# Side-chain changes in a nanobody against a Methanosarcinales nucleotidyltransferase domain protein

The target is the polymerase beta nucleotidyltransferase domain-containing protein from Methanosarcinales.

Target sequence: MISKNDKLLILKYAKKYKLTRVILFGSSSERTDANDIDIGVIGLAPESFFDFCWELYRDLSKPLDVIDLSKDCLFNKLVKRDGVVLYG

Starting nanobody, numbered sequentially rather than by an antibody scheme: QVQLQESGGGLVQAGGSLRLSCAASEHDLIILLSGWFRQAPGKEREFVAAIIWRRGGSYYADSVKGRFTISRDNAKRTQYLQMSSLKPEDTAVYYCAAIYRRYGPSYPNAEEYWGQGTQVTVSS

Co-folded model of the target and the binder:
């Protein structure tokens, strides 16, 4: 699980960048003592990707890892099936 | 001070290829995200490509998708932009950018840095 402040920041930037969905996965979806924050995103425009990541890297309490869930692959299907939806 | 150094720019014929490189001046950094932007004369700087270093996930502007490939080498702390099927409209100054976390107890401690740019000119 992630802190309330980190969750609020993710929601803030998900709205700012008009994402359709954000899913928390990996160890951060299960434990508060995880070393990083893993999120999958749907609806992030490519031209906004660097700025989206920068604002979150700057503001979050832990390192961020982002994957694009709009690609059709097995890993993304497992993230969509098993991850914790934060937004959307 | 962290400095980013671009290399690999130059003059190339349409349809040709170039490989840009960008390396950080310091080695005590954890690279989180890096990417490339470009600026043609009289135009605003635009996003080209980015890569997340931990998992290697890459993102591209629509105008370069399928022609450009971004990659990184963790050991050399260097990112690369392989440009293929170059067009005259790719002519621009290309800037590398990176987000680093400094080694130390503070967390997160991310900083954003930019290179000075390298000229790419594609002749018709």
């Amino acid at each position: 699980m992630i802190s309330k402040n980190d969750k609020l920041l993710i929601l803030k930037y998900a709205k700012k960048y008009k994402l359709t969905r954000v899913i928390l996965f990996g160890s951060s979806s299960e434990r508060t003592d995880a070393n990083d924050i893993d999120i999958g995103v749907i609806g992030l425009a490519p031209e906004s990707f660097f700025d989206f990541c920068w604002e979150l890297y700057r503001d979050l309490s832990k390192p961020l890892d982002v994957i694009d869930l709009s690609k059709d692959c097995l890993f993304n299907k497992l993230v969509k099936r098993d991850g914790v939806v934060l937004y959307g | 001070q962290v400095q980013l150094q671009e290399s690999g720019g130059g003059l190339v014929q349409a349809g040709g290829s170039l490989r840009l490189s960008c390396a950080a001046s310091e080695h005590d950094l954890i690279i989180l995200l890096s990417g490339w932007f470009r600026q043609a004369p009289g135009k605003e700087r635009e996003f080209v490509a980015a890569i997340i270093w931990r998992r290697g996930g890459s993102y591209y502007a629509d105008s370069v998708k399928g022609r450009f490939t971004i990659s990184r080498d963790n050991a050399k702390r260097t990112q690369y932009l392989q440009m293929s099927s170059l067009k005259p409209e790719d002519t621009a100054v290309y800037y590398c950018a990176a987000i680093y976390r400094r080694y130390g107890p503070s967390y997160p401690n991310a900083e954003e840095y930019w290179g000075q740019g390298t000229q790419v000119t594609v002749s018709s």

All structures and binding outcomes here are computed predictions, not laboratory measurements.

## 1. Y107Q

The first change replaces Y107 in the binder's CDR3, which has no consistent contact with the target. Predicted binding is essentially unchanged, so the starting design remains the running best. Glutamine finds no steady partner either, suggesting that this side chain contributes little to the interface.

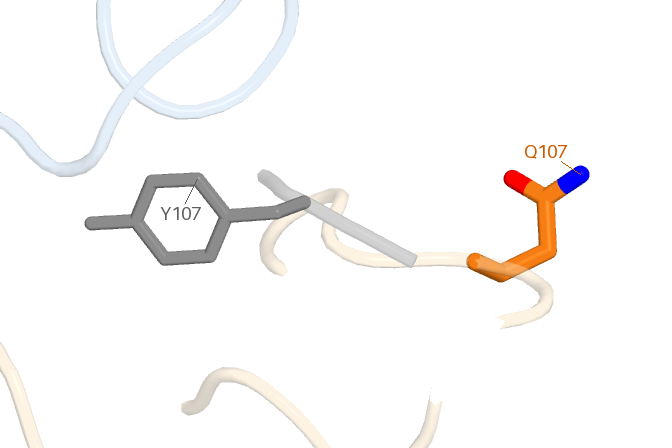
Y107Q, with the old side chain gray and the new one orange; target residues, blue in other close-ups, are too distant to be drawn. Each close-up shows one of several predicted models, with close polar atoms joined by dashes; some don't hold up in repeat predictions, and the text doesn't count them.

## 2. A50L + R54A + A97I

The binder's A50 and A97 rest against target F49 and F50, respectively, while its R54 forms salt bridges with target D36, D38 and D65. This mutant is predicted to bind worse and is dropped. It cannot be placed reliably on the target, so its contacts are unknown. Crowding at the former alanines, lost charge pairing, or both could be responsible.

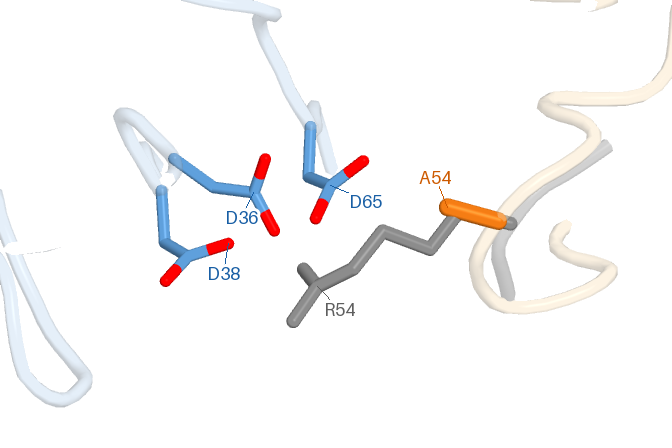
R54A with target D36, D38 and D65.

## 3. Y59H

Y59 in the binder's CDR2 lies against target F49 and D68. With histidine, computed binding stays about level, and tyrosine is retained. The new ring keeps those partners and also reaches target P46, so a smaller, more polar ring seems able to do the same job.

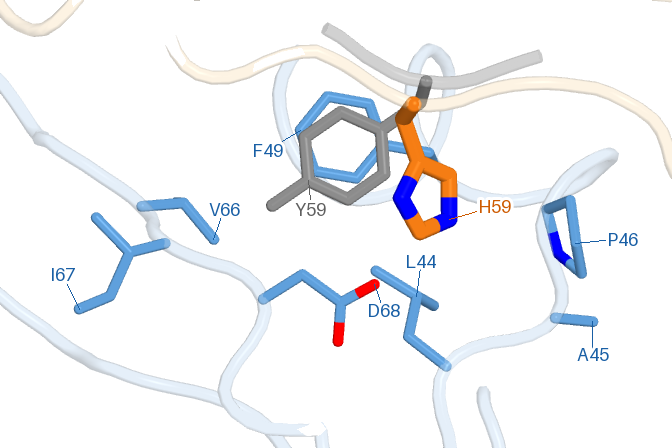
Y59H among target residues including P46, F49, V66 and D68.

## 4. I99V

In CDR3, the binder's I99 nestles against the target's helical residues F50, W54 and Y57. The valine mutant is predicted to bind more tightly and becomes the running best. Valine touches the same aromatic rings, so the contacts do not explain the gain. Being one carbon smaller may ease the fit in this pose.

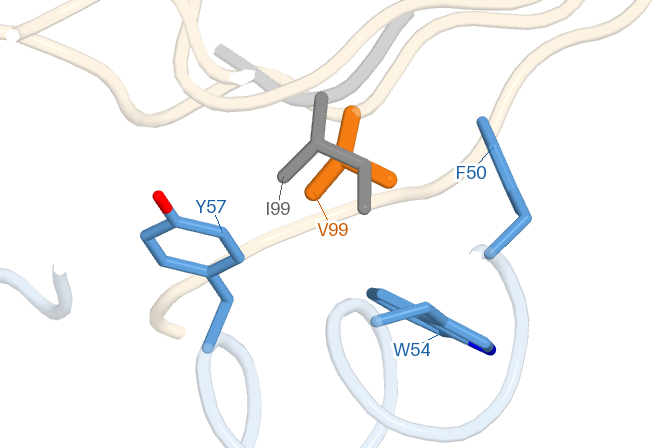
I99V beside target F50, W54 and Y57.

## 5. E112L

The binder's E112, also in CDR3, leans on target F50 and W54, with its negative charge close to target D51. Leucine is computed to be favorable and is carried forward alongside V99. It contacts the same rings, and the likely benefit is twofold: a nonpolar side chain suits the aromatic surface, and the repulsion from D51 disappears.

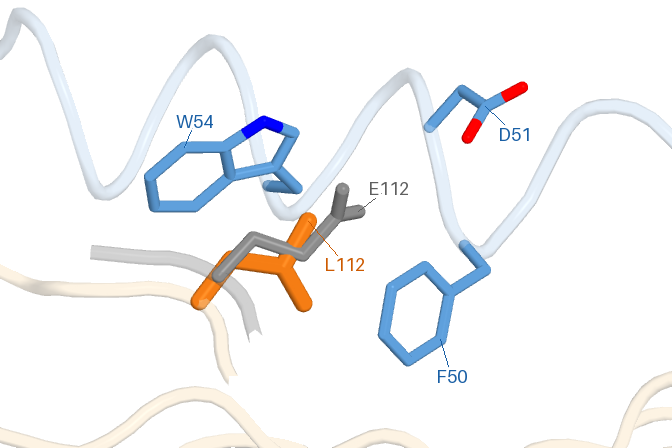
E112L with target F50, D51 and W54.

## 6. A110G

A110 in the binder's CDR3 sits against target Y57. Removing its methyl group makes no appreciable difference to predicted binding, so the running best keeps alanine.

G110 forms a backbone-to-backbone hydrogen bond with Y57, and neighboring binder residue N109 gains contact with target R58 and hydrogen bonds to the backbone of R58 and L60. Meanwhile, binder R54 and V99 lose their packing on target D36 and F50, respectively. The gains and losses may simply cancel.

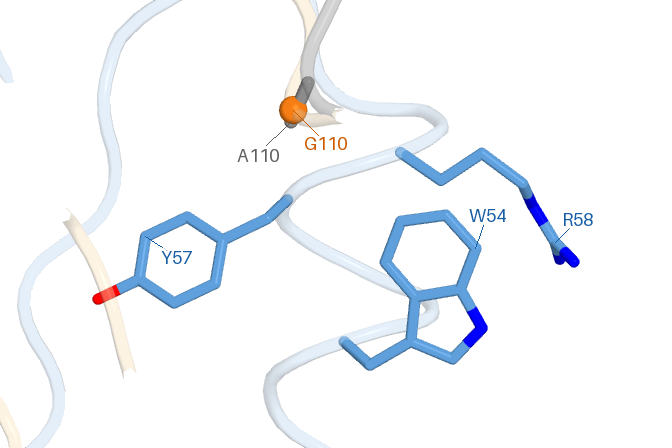
A110G near target W54, Y57 and R58.

## 7. I52Q + R54D + V99I + A110G

In the binder's CDR2, I52 touches target F49 and V66, and R54 pairs with target D36 and D65. In CDR3, V99 meets target F50 and W54, and A110 meets target Y57. The combination is predicted to bind better and becomes the running best, restoring isoleucine at 99.

The pose shifts. Q52 stays on F49 and hydrogen-bonds to the V66 backbone, which an isoleucine side chain cannot do. I99 spans F50, W54 and Y57, while G110 only grazes the target. Binder L33 trades target W54 for F49, binder R55 gains target I67 but loses its salt bridge to D38, and the binder's D62 backbone bonds to target E47.

D54 ends up near the like-charged target D65, so the new arrangement may succeed despite it. No single change can be credited.

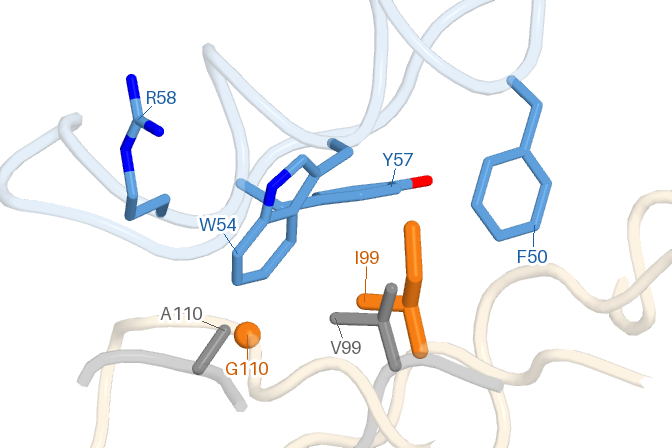
V99I + A110G with target F50, W54, Y57 and R58.

## 8. G35M + A50W + N109W + L112M

Target F50 is brushed by the binder's G35 and contacted more fully by its A50 and L112, the latter also reaching target W54. Binder N109 hydrogen-bonds to the backbone of target L60. This mutant is predicted to bind far more weakly and is discarded.

Both methionines contact F50, and W50 meets target F49 and bonds to the P46 backbone. However, W109 loses the L60 bond, binder F37 comes off F50, and binder Y59 leaves target F49 and D68. The added bulk probably displaces existing contacts.

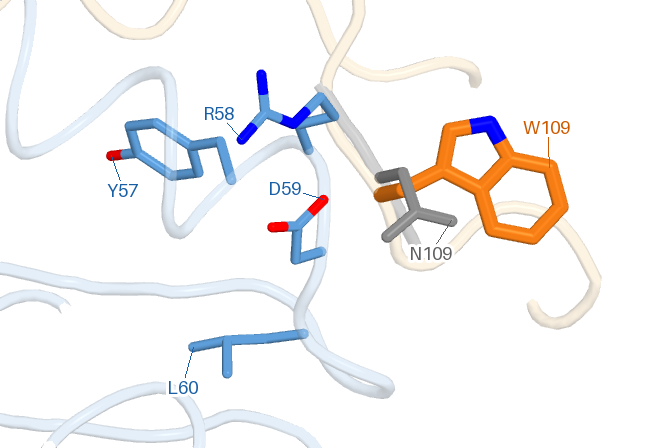
N109W alongside target Y57, R58, D59 and L60.

## 9. L112F

The binder's L112 lies across target F50 and W54. Phenylalanine is inferior by the score, so leucine stays. The ring reaches the same partners, but the hydrogen bond from binder D62 to target E47 is lost. Hydrophobicity alone seems insufficient here: a rigid, larger ring may fit less comfortably than leucine.

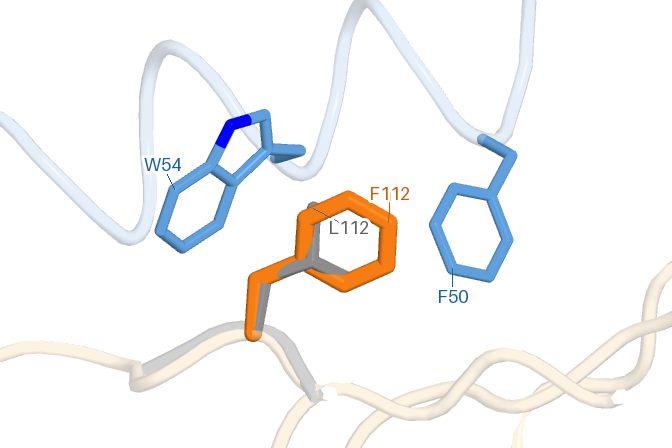
L112F next to target F50 and W54.

## 10. I31R + S58T + N109K

Neither I31 in the binder's CDR1 nor S58 in its CDR2 has a lasting target contact, while N109 bonds to the backbone of target L60. Together the changes are computed to be favorable, and all three enter the running best.

R31 and T58 still lack steady partners. K109 lies along target R58 and hydrogen-bonds to the backbone of D59 and L60. Binder P108 gains contact with target P63, although the bond from binder D62 to target E47 goes. Lysine's reach toward backbone carbonyls at the helix end is a plausible explanation, but it is not tested alone.

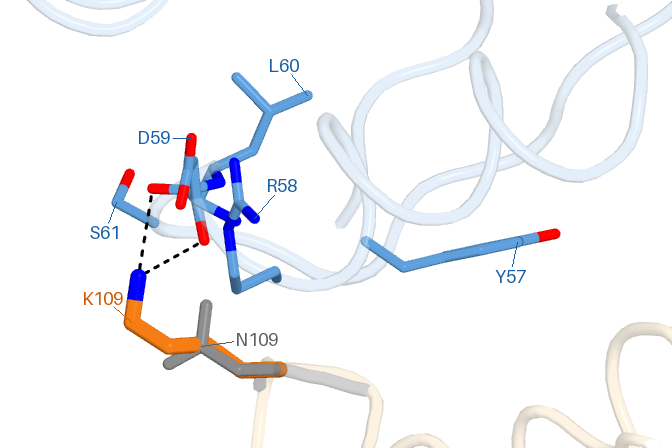
N109K with the target stretch from Y57 to S61.

## 11. R55E + T58S + Y59W + G110Y

Binder R55 forms a salt bridge with target D65 and touches I67, while binder T58 has no regular partner. The binder's Y59 covers target P46, F49 and D68, and its G110 shares a backbone hydrogen bond with target Y57. By the score this mutant is far inferior, and the running best stands.

E55 and S58 make no stable contact, and W59 meets target F49, V66 and D68. Y110 rests on target P63 without the Y57 bond, and binder K109 loses its backbone bonds. Reversing a charge beside D65 and disturbing CDR3 could both contribute.

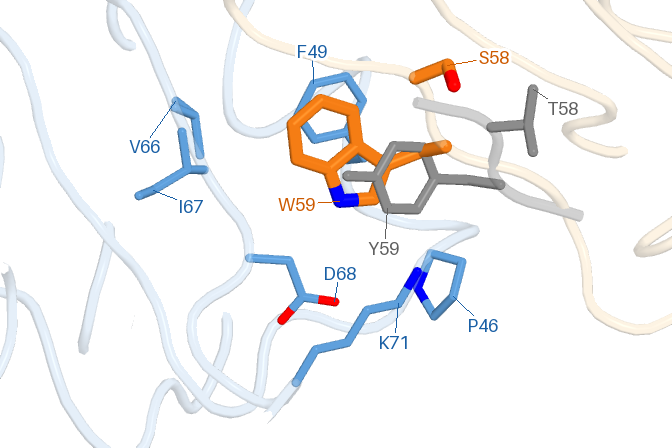
Y59W + T58S with target residues including P46, F49, V66 and D68.

## 12. I99K + E111V + L112Y

The binder's I99 and L112 share target F50 and W54, with I99 also reaching Y57, while binder E111 skims W54. The mutant is predicted to bind much worse and is not kept. No trustworthy pose emerges to show why. Burying a lysine charge among aromatic rings is probably costly, and tyrosine at 112 may share phenylalanine's apparent difficulty in fitting.

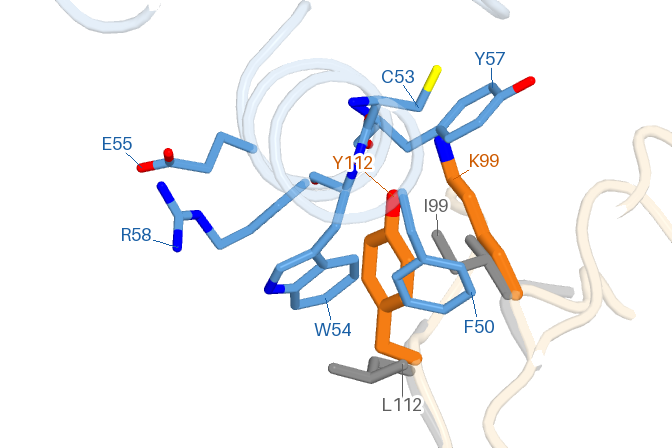
L112Y + I99K overlaid on the earlier pose, with target residues including F50, W54 and Y57.

## 13. S34R + A50V + A97L

All three binder positions meet target F50, with S34 making only glancing contact. Enlarging them is computed to be unfavorable, so none is carried forward. R34 has no steady partner, V50 touches target F49 and F50, and L97 stays on F50. Binder L33 exchanges target F49 for Y57. As in mutant 2, bulk at 50 and 97 may spoil a close fit, though neither mutant isolates that effect.

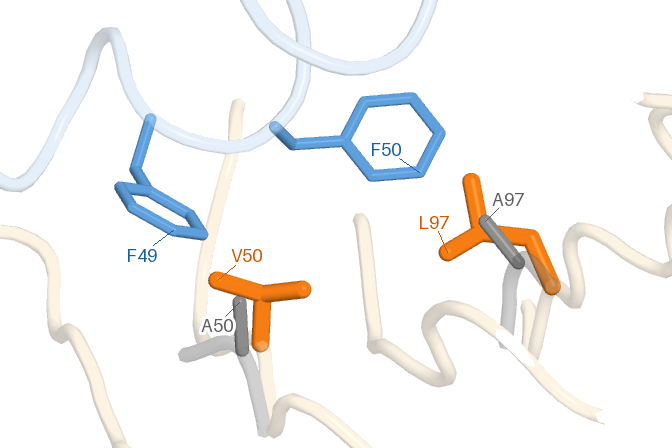
A50V + A97L beside target F49 and F50.

## 14. L33G

L33 in the binder's CDR1 presses against target F49, F50 and C53. With glycine there, the nanobody is predicted to bind more weakly, and leucine is retained. G33 scarcely reaches F50, and the binder's framework residue F47 loses contact with that ring too. Leucine likely fills space at the center of the interface and supports the packing around it.

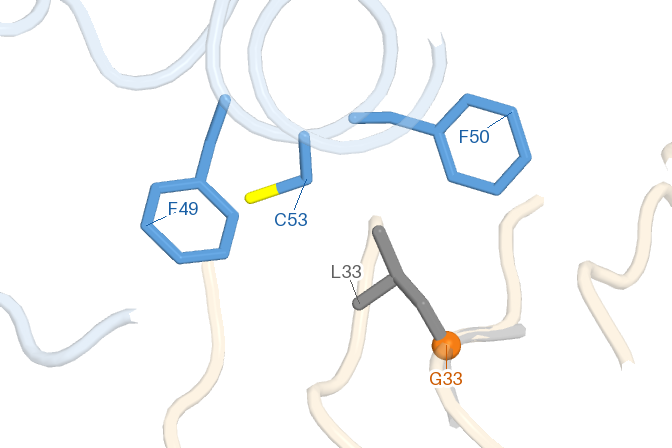
L33G with target F49, F50 and C53.

## 15. L33I + G35N + L112D

Binder L33 contacts target F49, F50 and C53, binder G35 lightly touches F50, and binder L112 covers F50 and W54. These changes are computed to be strongly unfavorable and are rejected. The pose is too uncertain to read contacts from. Aspartate at 112 plausibly revives the repulsion from target D51 while giving up nonpolar packing, and the other changes may disturb the fit around F50.

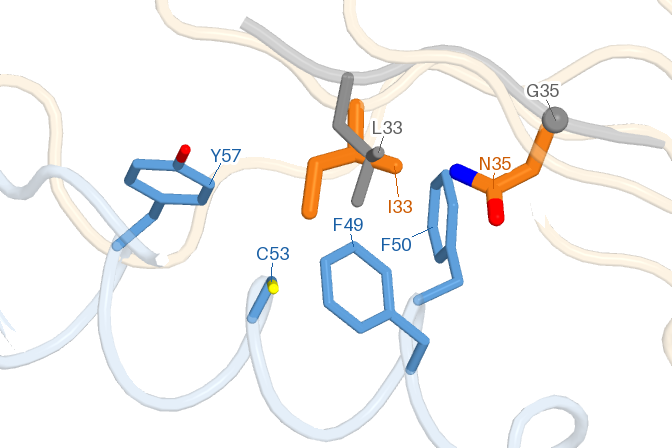
L33I + G35N overlaid on the earlier pose, with target F49, F50, C53 and Y57.

## 16. E111D

E111 in the binder's CDR3 makes only marginal contact with target W54. Shortening it leaves predicted binding about the same, and glutamate stays. Aspartate keeps both the charge and the faint contact, as might be expected of a conservative change at the interface's edge.

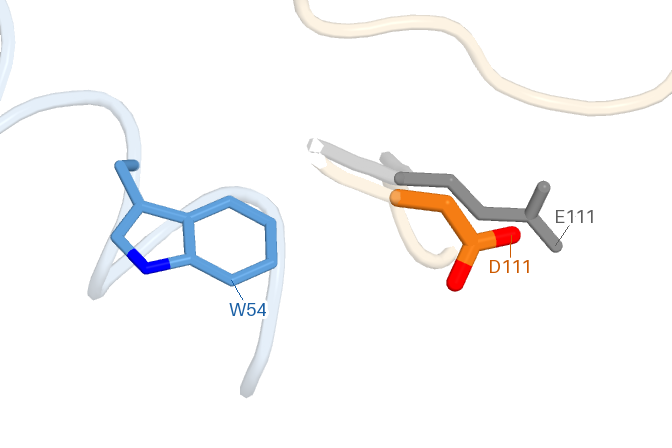
E111D near target W54.

## What the predictions favor against this target

The best design overall is mutant 10, which differs from the start by I31R + I52Q + R54D + S58T + N109K + A110G + E112L. It is predicted to bind far better than the starting nanobody, with a confidently modelled interface.

Final sequence: QVQLQESGGGLVQAGGSLRLSCAASEHDLIRLLSGWFRQAPGKEREFVAAIQWDRGGTYYADSVKGRFTISRDNAKRTQYLQMSSLKPEDTAVYYCAAIYRRYGPSYPKGELYWGQGTQVTVSS

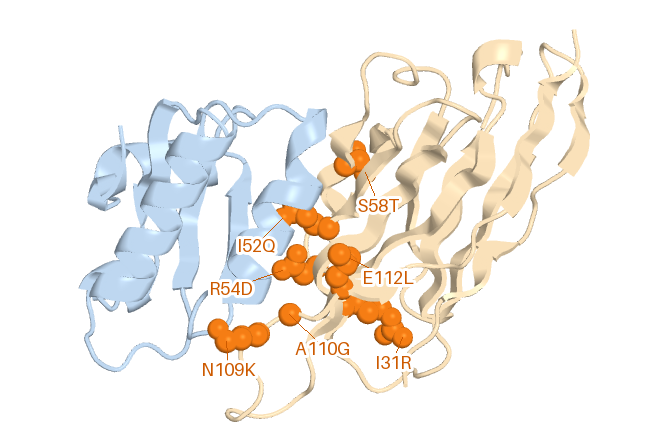
The final complex, with the target pale blue, the binder pale orange and side chains that differ from the start as orange spheres.

The predictions favor a close, nonpolar fit over the target's F49, F50, W54 and Y57. On the binder, that means leucine at 33 and 112, both supported by single changes, and valine or isoleucine at 99. Valine is favored in the starting background, while the best design has isoleucine. Binder L32, F37 and F47 complete this surface, with small residues at 35, 50 and 97 and a ring at 59, where tyrosine and histidine fare alike.

Around that core, the favored design bonds to the target's backbone through Q52, K109 and G110, and pairs R55 with target D65. Support for these is less direct, since it comes from combined changes, and A110G alone is neutral. The binder tolerates glutamine at 107 and aspartate at 111 without benefit.

The predictions argue against removing the binder's side chain at 33, or choosing an acidic or aromatic residue at 112. On the evidence of combined changes only, they also disfavor bulk at 35, 50, 97 or 110, lysine at 99, tryptophan at 109 and a negative charge at 55.